The target is a polymerase beta nucleotidyltransferase domain-containing protein from Streptomyces.

Target sequence: MPYVEQILDQVLTCCSVNLTEVQLHVFGSAIKPDNRQPKDVDILLVYREGNLSLAHDICDRIRSLVTYPPIDILALSLEEERETNFIEGVNAKRFWPSEDAAN

Starting nanobody, numbered sequentially along the chain: QGQLVESGGGLVQPGGSLRLSCADAGSSSGYTILAWYRQAPGKERELVARILDNGDIGYADFVKGRFTISRDNAKSTLYLQMNSLKPEDTAMYYCARWDVGYPGSIRYWGQGTRVTVSA

Predicted structure:
Amino acid sequence: MPYVEQILDQVLTCCSVNLTEVQLHVFGSAIKPDNRQPKDVDILLVYREGNLSLAHDICDRIRSLVTYPPIDILALSLEEERETNFIEGVNAKRFWPSEDAAN
Amino acid sequence: QGQLVESGGGLVQPGGSLRLSCADAGSSSGYTILAWYRQAPGKERELVARILDNGDIGYADFVKGRFTISRDNAKSTLYLQMNSLKPEDTAMYYCARWDVGYPGSIRYWGQGTRVTVSA
């Protein structure tokens, strides 16, 4: 129901065929509990080593198809995420794959 | 020029201290990860510390409270304060920066500054 969930659903819909090889997380002001309309939506894409070209395509597609609010995308490989612990550092929340699919 | 430029390396005795600096590290129109890496001869490059735009800081386990990463946004400078230095800290130290929206390897590296810890 929240505005942010609708935006995340748009992201998943526009990229559904290509999402089998990536994880998507939301972070920043979009996850604040006050439920306001954030100025932008911050997304982290995590990809496997060797899938750089796919990661680029997904990022570009999201930016071109979800035009408002602005989408800020950071992409890290699995190794870069393990090195940096970015997800923990920004309290990012995974929205793809869904919790049911992850198990 | 706007390139990452490290300084502050040198020769120091065990137990000594050094402060590394990285010029032109802090400016971003988006989300940025700033980090220090090191590479000893014959070894893989490894993360030492990183700082996120929100101020969250992470250290590698081998740091064990001896190093402190910080940034000065007004000077666009990243720092690494290194205390209680050990011979195994001997390495080339690199500043690194990621910008949001560009998947792939780390996009910006400095040339490195050498740290040597020996008696």

All structures and binding changes here are computed predictions, with nothing measured in the lab.

Is a candidate with R50L, N54L and G101E predicted to gain or lose affinity relative to its parent, the starting nanobody? It is expected to lose some. In the parent's CDR2, Arg50 hydrogen-bonds to the backbone of target Thr84 and Asn85, and Asn54 to that of target Gly89. In CDR3, the Gly101 backbone bonds to target Arg63. The candidate cannot be placed reliably, but leucine side chains offer no hydrogen bonds, which may contribute.

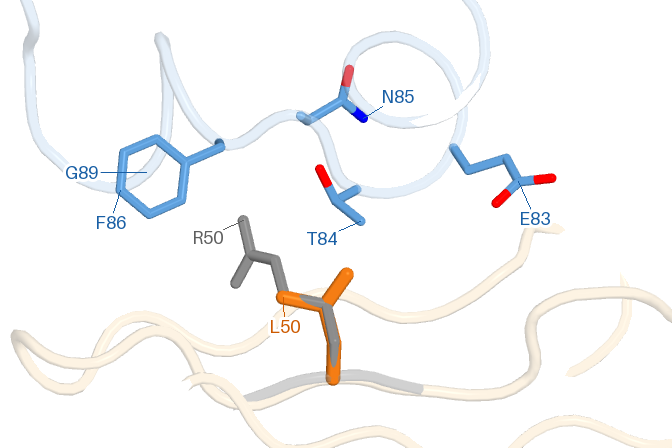
R50L, laid onto the parent's pose near target Thr84 and Asn85, with the old side chain gray, the new one orange and target residues blue. Each close-up shows one of several predicted models, with close polar atoms joined by dashes; only those that persist from model to model count as bonds in the text.

Can we order R50Q, Y102D and P103R without worrying about losing binding? No, binding is predicted to drop. Besides changing Arg50, this candidate replaces Tyr102, which grazes target Arg63, and Pro103, which nestles among target Tyr47, Ala55, His56, Cys59 and Ala75. A charged arginine may suit that largely nonpolar patch poorly, though there is no dependable structure to check.

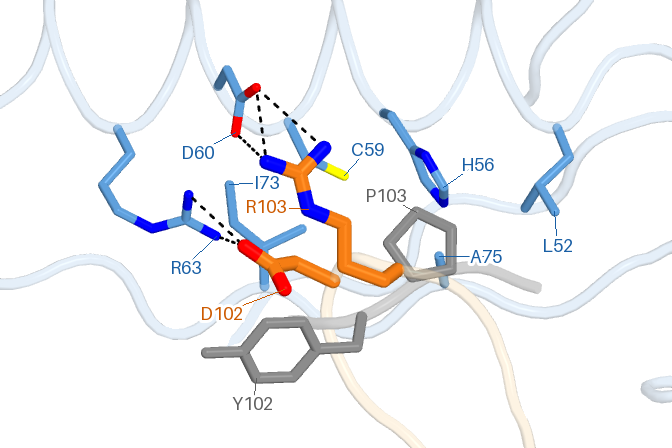
P103R and Y102D, with target His56, Cys59, Asp60 and Arg63.

Might R50Y with S105Y be expected to bind more poorly? Yes, poorer binding is expected. Bulky rings replace both the hydrogen-bonding Arg50 and the small Ser105, which only brushes target Glu80. No clear binding mode emerges, so we cannot divide the blame.

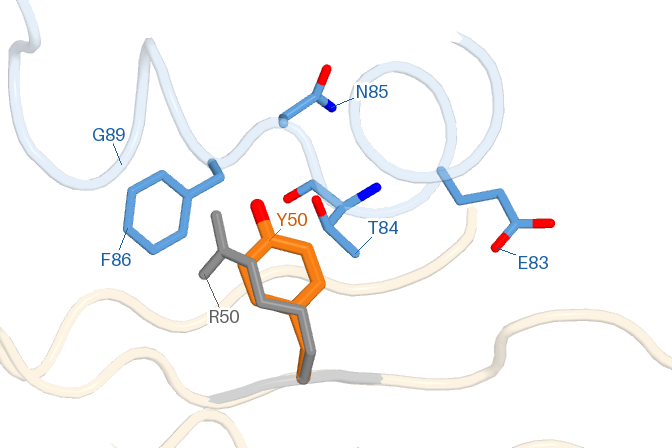
R50Y, laid onto the parent's pose beside target Thr84, Asn85 and Phe86.

Does N54M with D56Y show enhanced predicted affinity over the parent? No, predicted affinity is greatly diminished. Binder Asn54 and Asp56 both meet target Gly89, one by a hydrogen bond and the other by packing. The new arrangement is uncertain, but short polar side chains may fit against this backbone better than large ones.

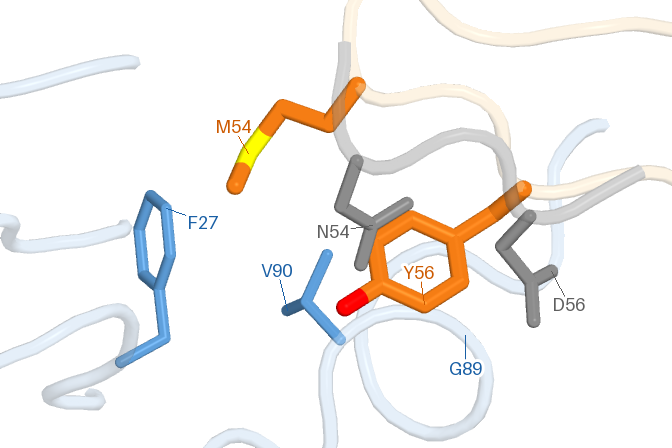
D56Y and N54M, with target Phe27, Gly89 and Val90.

Does G104I with S105Y represent an improvement in binding? No, a large regression is predicted, with no trustworthy pose. The parent's Gly104 backbone hydrogen-bonds to target Tyr47. Glycine permits turns that branched isoleucine resists, so this pair may distort or crowd CDR3.

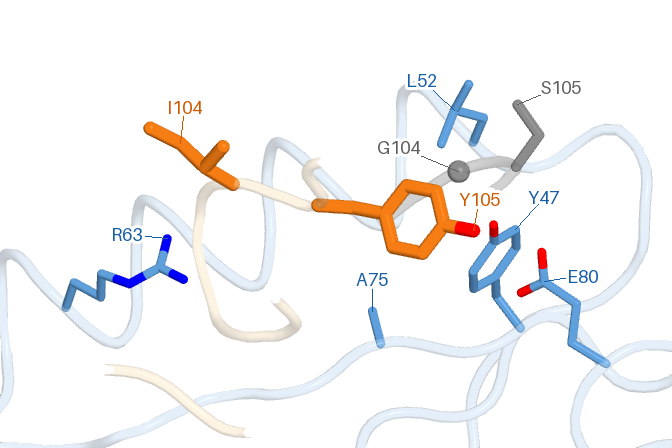
S105Y and G104I, laid onto the parent's pose near target Tyr47 and Glu80.

Are Y31W, I33F and R50E together predicted to raise or reduce affinity? They are expected to reduce it. In CDR1, Tyr31 and Ile33 rest against target Phe86, and both grow larger here. The charge at binder position 50 also turns negative, not far from target Glu83. Crowding and repulsion are both plausible, but the modelled complex is too uncertain to show either.

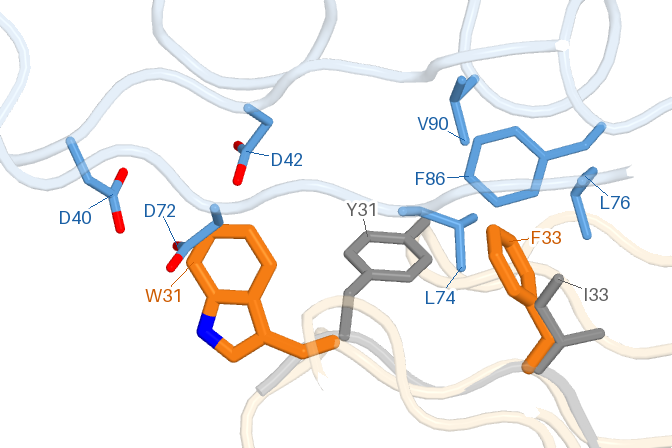
Y31W and I33F, laid onto the parent's pose near target Leu74 and Phe86.

Could we order Y31L, W98Y and P103Y and count on keeping binding? No, binding is expected to drop sharply. The parent uses Tyr31 against target Phe86, Trp98 against target Thr84, and Pro103 in the patch around target His56. Reshaping all these sites at once may spoil the fit, and no convincing placement is found.

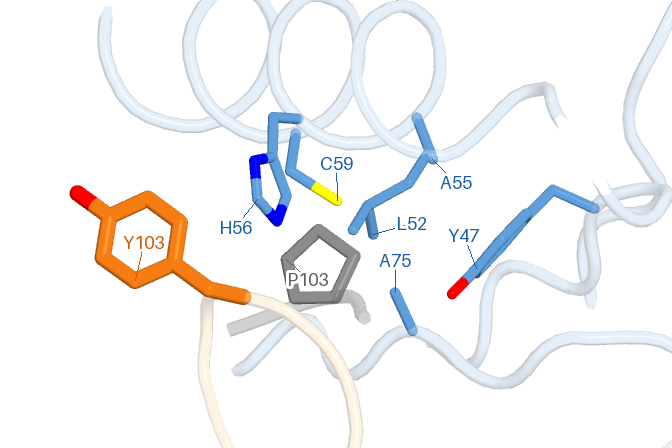
P103Y, with target Tyr47, His56, Cys59 and Ala75.

Might I33Y with L52D be expected to bind more poorly? No, predicted binding is similar, and the parent stays. The nanobody shifts, and Tyr33 reaches target Phe27 and Leu74 as well as Phe86. Binder Leu52 lies against target Phe86 and Gly89 in the parent, whereas Asp52 sits near the like charges of target Asp40, Asp42 and Asp72. Binder Tyr31 loses its packing and Arg50 its hydrogen bonds, while framework Tyr37 and Leu47 pick up target Thr84 and Gly89, respectively. Gains and losses seem to cancel.

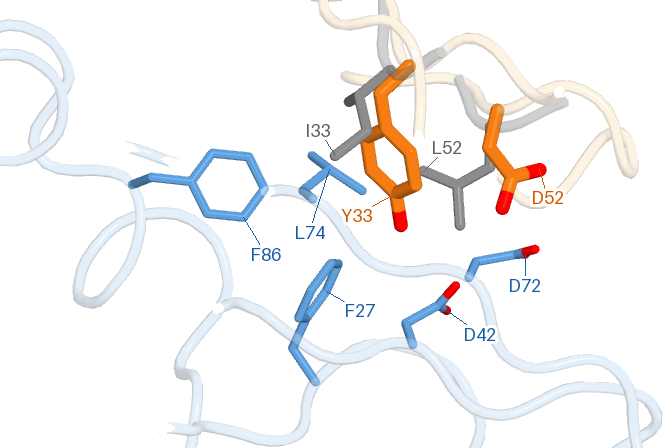
I33Y and L52D, with the parent laid onto the new pose near target Phe27, Asp42, Asp72, Leu74 and Phe86.

Does W98F with G101T enhance modelled affinity? No, it is predicted to be much diminished. The ring facing target Thr84 shrinks, and the glycine whose backbone bonds to target Arg63 acquires a branched side chain. Without a reliable pose, the contacts do not explain so large a loss.

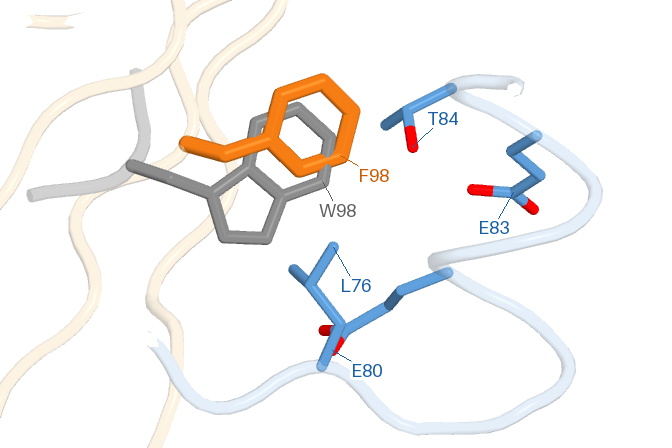
W98F, with target Leu76, Glu80, Glu83 and Thr84.

Is I33F with R50Y an improvement? No, modelled binding is neither better nor worse, so neither substitution is kept. In a shifted pose, Phe33 touches target Leu74 as well as Phe86, and Tyr50 trades arginine's hydrogen bonds for packing against target Val90. Binder Tyr31, Leu52 and Asp56 lose contacts, while framework Tyr37, Glu44 and Leu47 gain them. Apparently Arg50 can go when other contacts compensate.

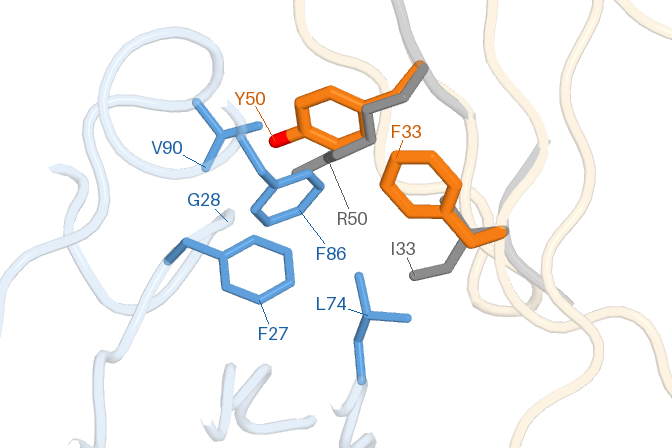
R50Y and I33F, with the parent laid onto the new pose near target Leu74, Phe86 and Val90.

Is a candidate with R50E, Y102F and G104Q predicted to gain or lose affinity? It is expected to lose a great deal. It gives up Arg50, removes the Tyr102 hydroxyl near target Arg63, and adds a side chain where Gly104 approaches target Tyr47. Its position is unresolved, but both candidates that replace Gly104 fare very badly, suggesting a need for glycine's small size or flexibility.

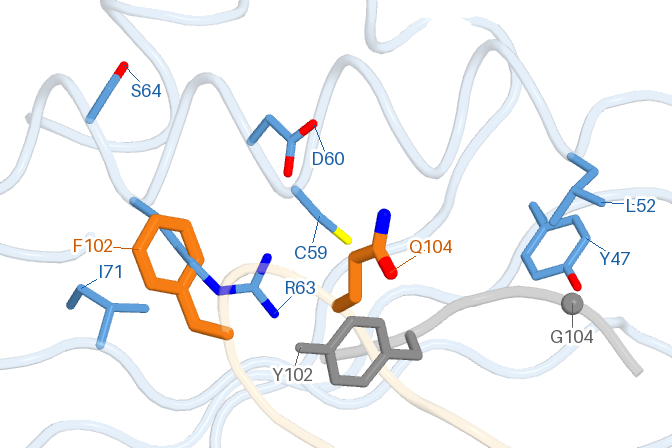
Y102F and G104Q, laid onto the parent's pose near target Tyr47, Cys59 and Arg63.

Can we order D56N with G101T without fear of losing binding? Yes, binding is predicted to improve greatly, and this candidate becomes the parent. Asn56 still rests on target Gly89, the Thr101 backbone keeps the bond to target Arg63, and framework Leu47 gains contact with target Glu83. That hardly explains the size of the gain, although shedding a negative charge may help against an acidic target. G101T also appears in a heavy predicted loss alongside W98F, so its company seems to matter.

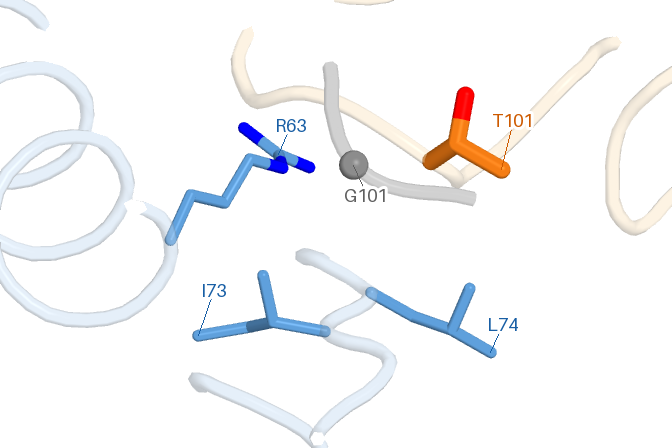
G101T, with target Arg63, Ile73 and Leu74.

Might Y31V, R50L and R107D weaken this new parent's predicted binding? Yes, far poorer binding is expected, with no settled pose. In the parent, Tyr31 covers target Leu74 and Phe86, Arg50 holds the target backbone, and Arg107 forms a salt bridge with target Glu83. Aspartate could turn that attraction into repulsion, while leucine cannot supply Arg50's bonds.

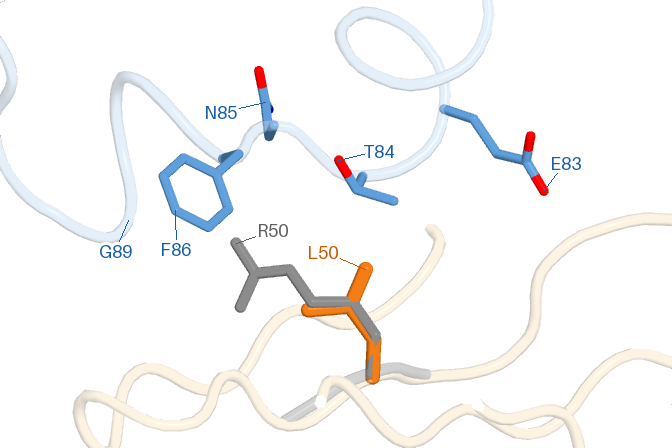
R50L, laid onto the parent's pose near target Glu83, Thr84 and Asn85.

Does W98F with P103L show enhanced modelled affinity over the parent? Yes, predicted affinity is enhanced, and both substitutions carry forward. Phe98 stays against target Thr84. Leu103 keeps the packing and backbone hydrogen bond with target His56 but gives up proline's other contacts, and binder Tyr37 and Leu47 stop packing against target Glu83.

The gain may come from the neighboring CDR3 residues. Thr101 takes over from Val100 in pairing with the backbone of target Ala75, while Tyr102 pairs with the backbone of target Ile73 and leans on target Cys59. The loop thus fastens along a target strand, much as strands join in a sheet.

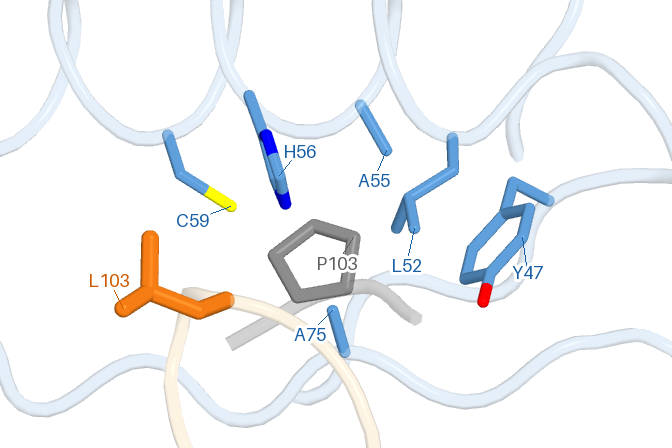
P103L, with target Tyr47, Ala55, His56, Cys59 and Ala75.

Do G58A, F98W and D99N represent an improvement? Yes, an improvement is predicted, and this candidate becomes the parent. Where Phe98 meets only target Thr84, the restored tryptophan spreads across target Leu76, Glu80, Glu83 and Thr84. Binder Tyr37 also regains its packing against target Glu83. The broader ring is a tempting explanation, but Ala58 and Asn99, though neither position holds a lasting target contact, could help through shape or charge.

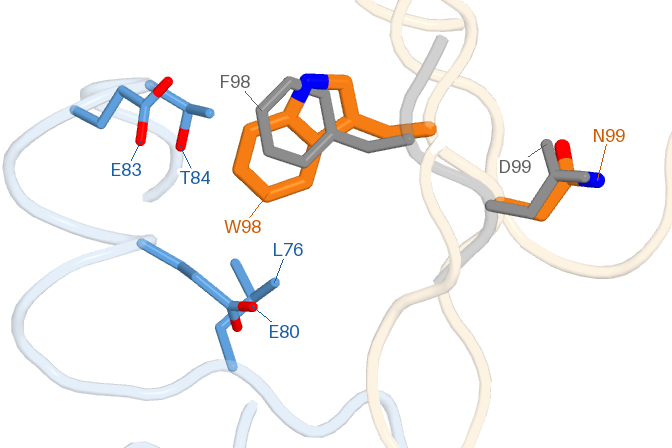
F98W and D99N, with target Leu76, Glu80, Glu83 and Thr84.

Is R50N with L52R predicted to gain or lose affinity? It is expected to lose heavily. Short Asn50 scarcely reaches target Thr84. Arg52 takes over the bonds to the backbone of target Thr84 and Asn85, but lacks leucine's contact with target Phe86. Binder Tyr37 lets go of target Glu83, and Asn56 replaces Asn54 in bonding to target Gly89. Making the same arginine bonds from another position apparently cannot offset the surrounding losses.

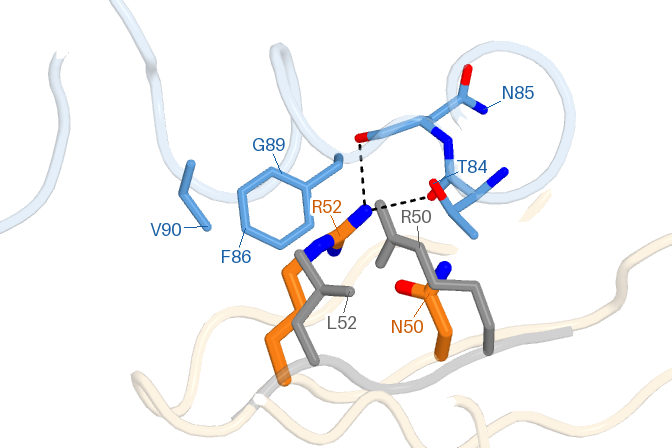
L52R and R50N, with target Thr84, Asn85, Phe86 and Gly89.

Can we order Y31V with N54T and expect binding to hold? No, binding is predicted to drop. Val31 still touches target Leu74 and Phe86, but Thr54 loses the hydrogen bond to target Gly89, which Asn56 picks up. In CDR3, Val100 parts from target Leu74, and Tyr102 loses its hydrogen bond to target Arg63. Some of the cost may therefore arise away from the substituted positions.

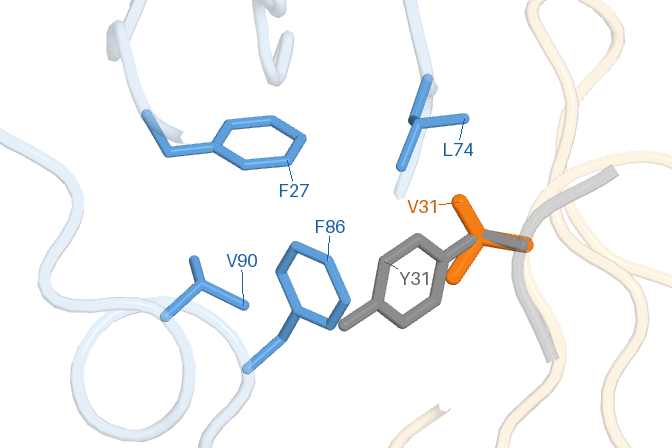
Y31V, with target Phe27, Leu74, Phe86 and Val90.

The best design overall is the candidate made with G58A, F98W and D99N. It differs from the start by D56N, G58A, D99N, G101T and P103L, and it is predicted to bind far better, through a confidently modelled interface.

Final sequence: QGQLVESGGGLVQPGGSLRLSCADAGSSSGYTILAWYRQAPGKERELVARILDNGNIAYADFVKGRFTISRDNAKSTLYLQMNSLKPEDTAMYYCARWNVTYLGSIRYWGQGTRVTVSA

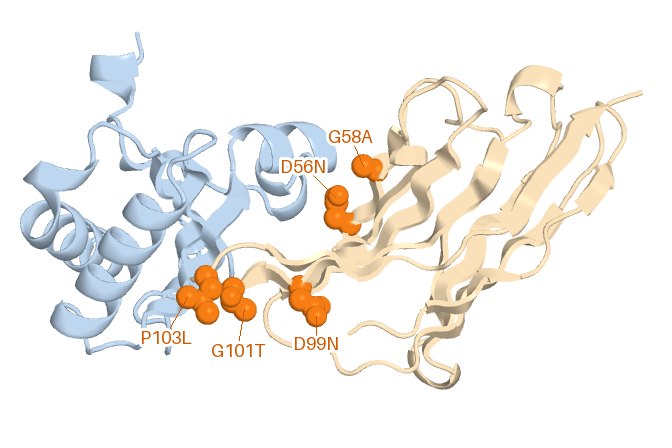
The whole final complex, with the target pale blue, the binder pale orange and side chains that differ from the start as orange spheres.

What, then, does this target want from a binder? The predictions favor a CDR3 whose backbone, at Thr101 and Tyr102, pairs with target Ala75 and Ile73. Around that pairing they favor nonpolar Val100 against target Leu74 and Leu76, Leu103 against target His56, and a broad tryptophan at binder position 98 across the helix bearing target Glu80 to Thr84. The acids of that helix take polar or positive partners: binder Ser105 for target Glu80, and binder Tyr37 and Arg107 for target Glu83.

They also favor hydrophobic side chains at binder positions 31, 33 and 52 around target Phe86, an arginine at 50 long enough to reach the target backbone, and asparagines at 54 and 56 beside target Gly89. They disfavor bulk at binder positions 54, 56, 104 and 105, acids at 50 or 107, and removing Arg50 without compensation. Because every candidate changes several residues, these preferences are inferences from combinations.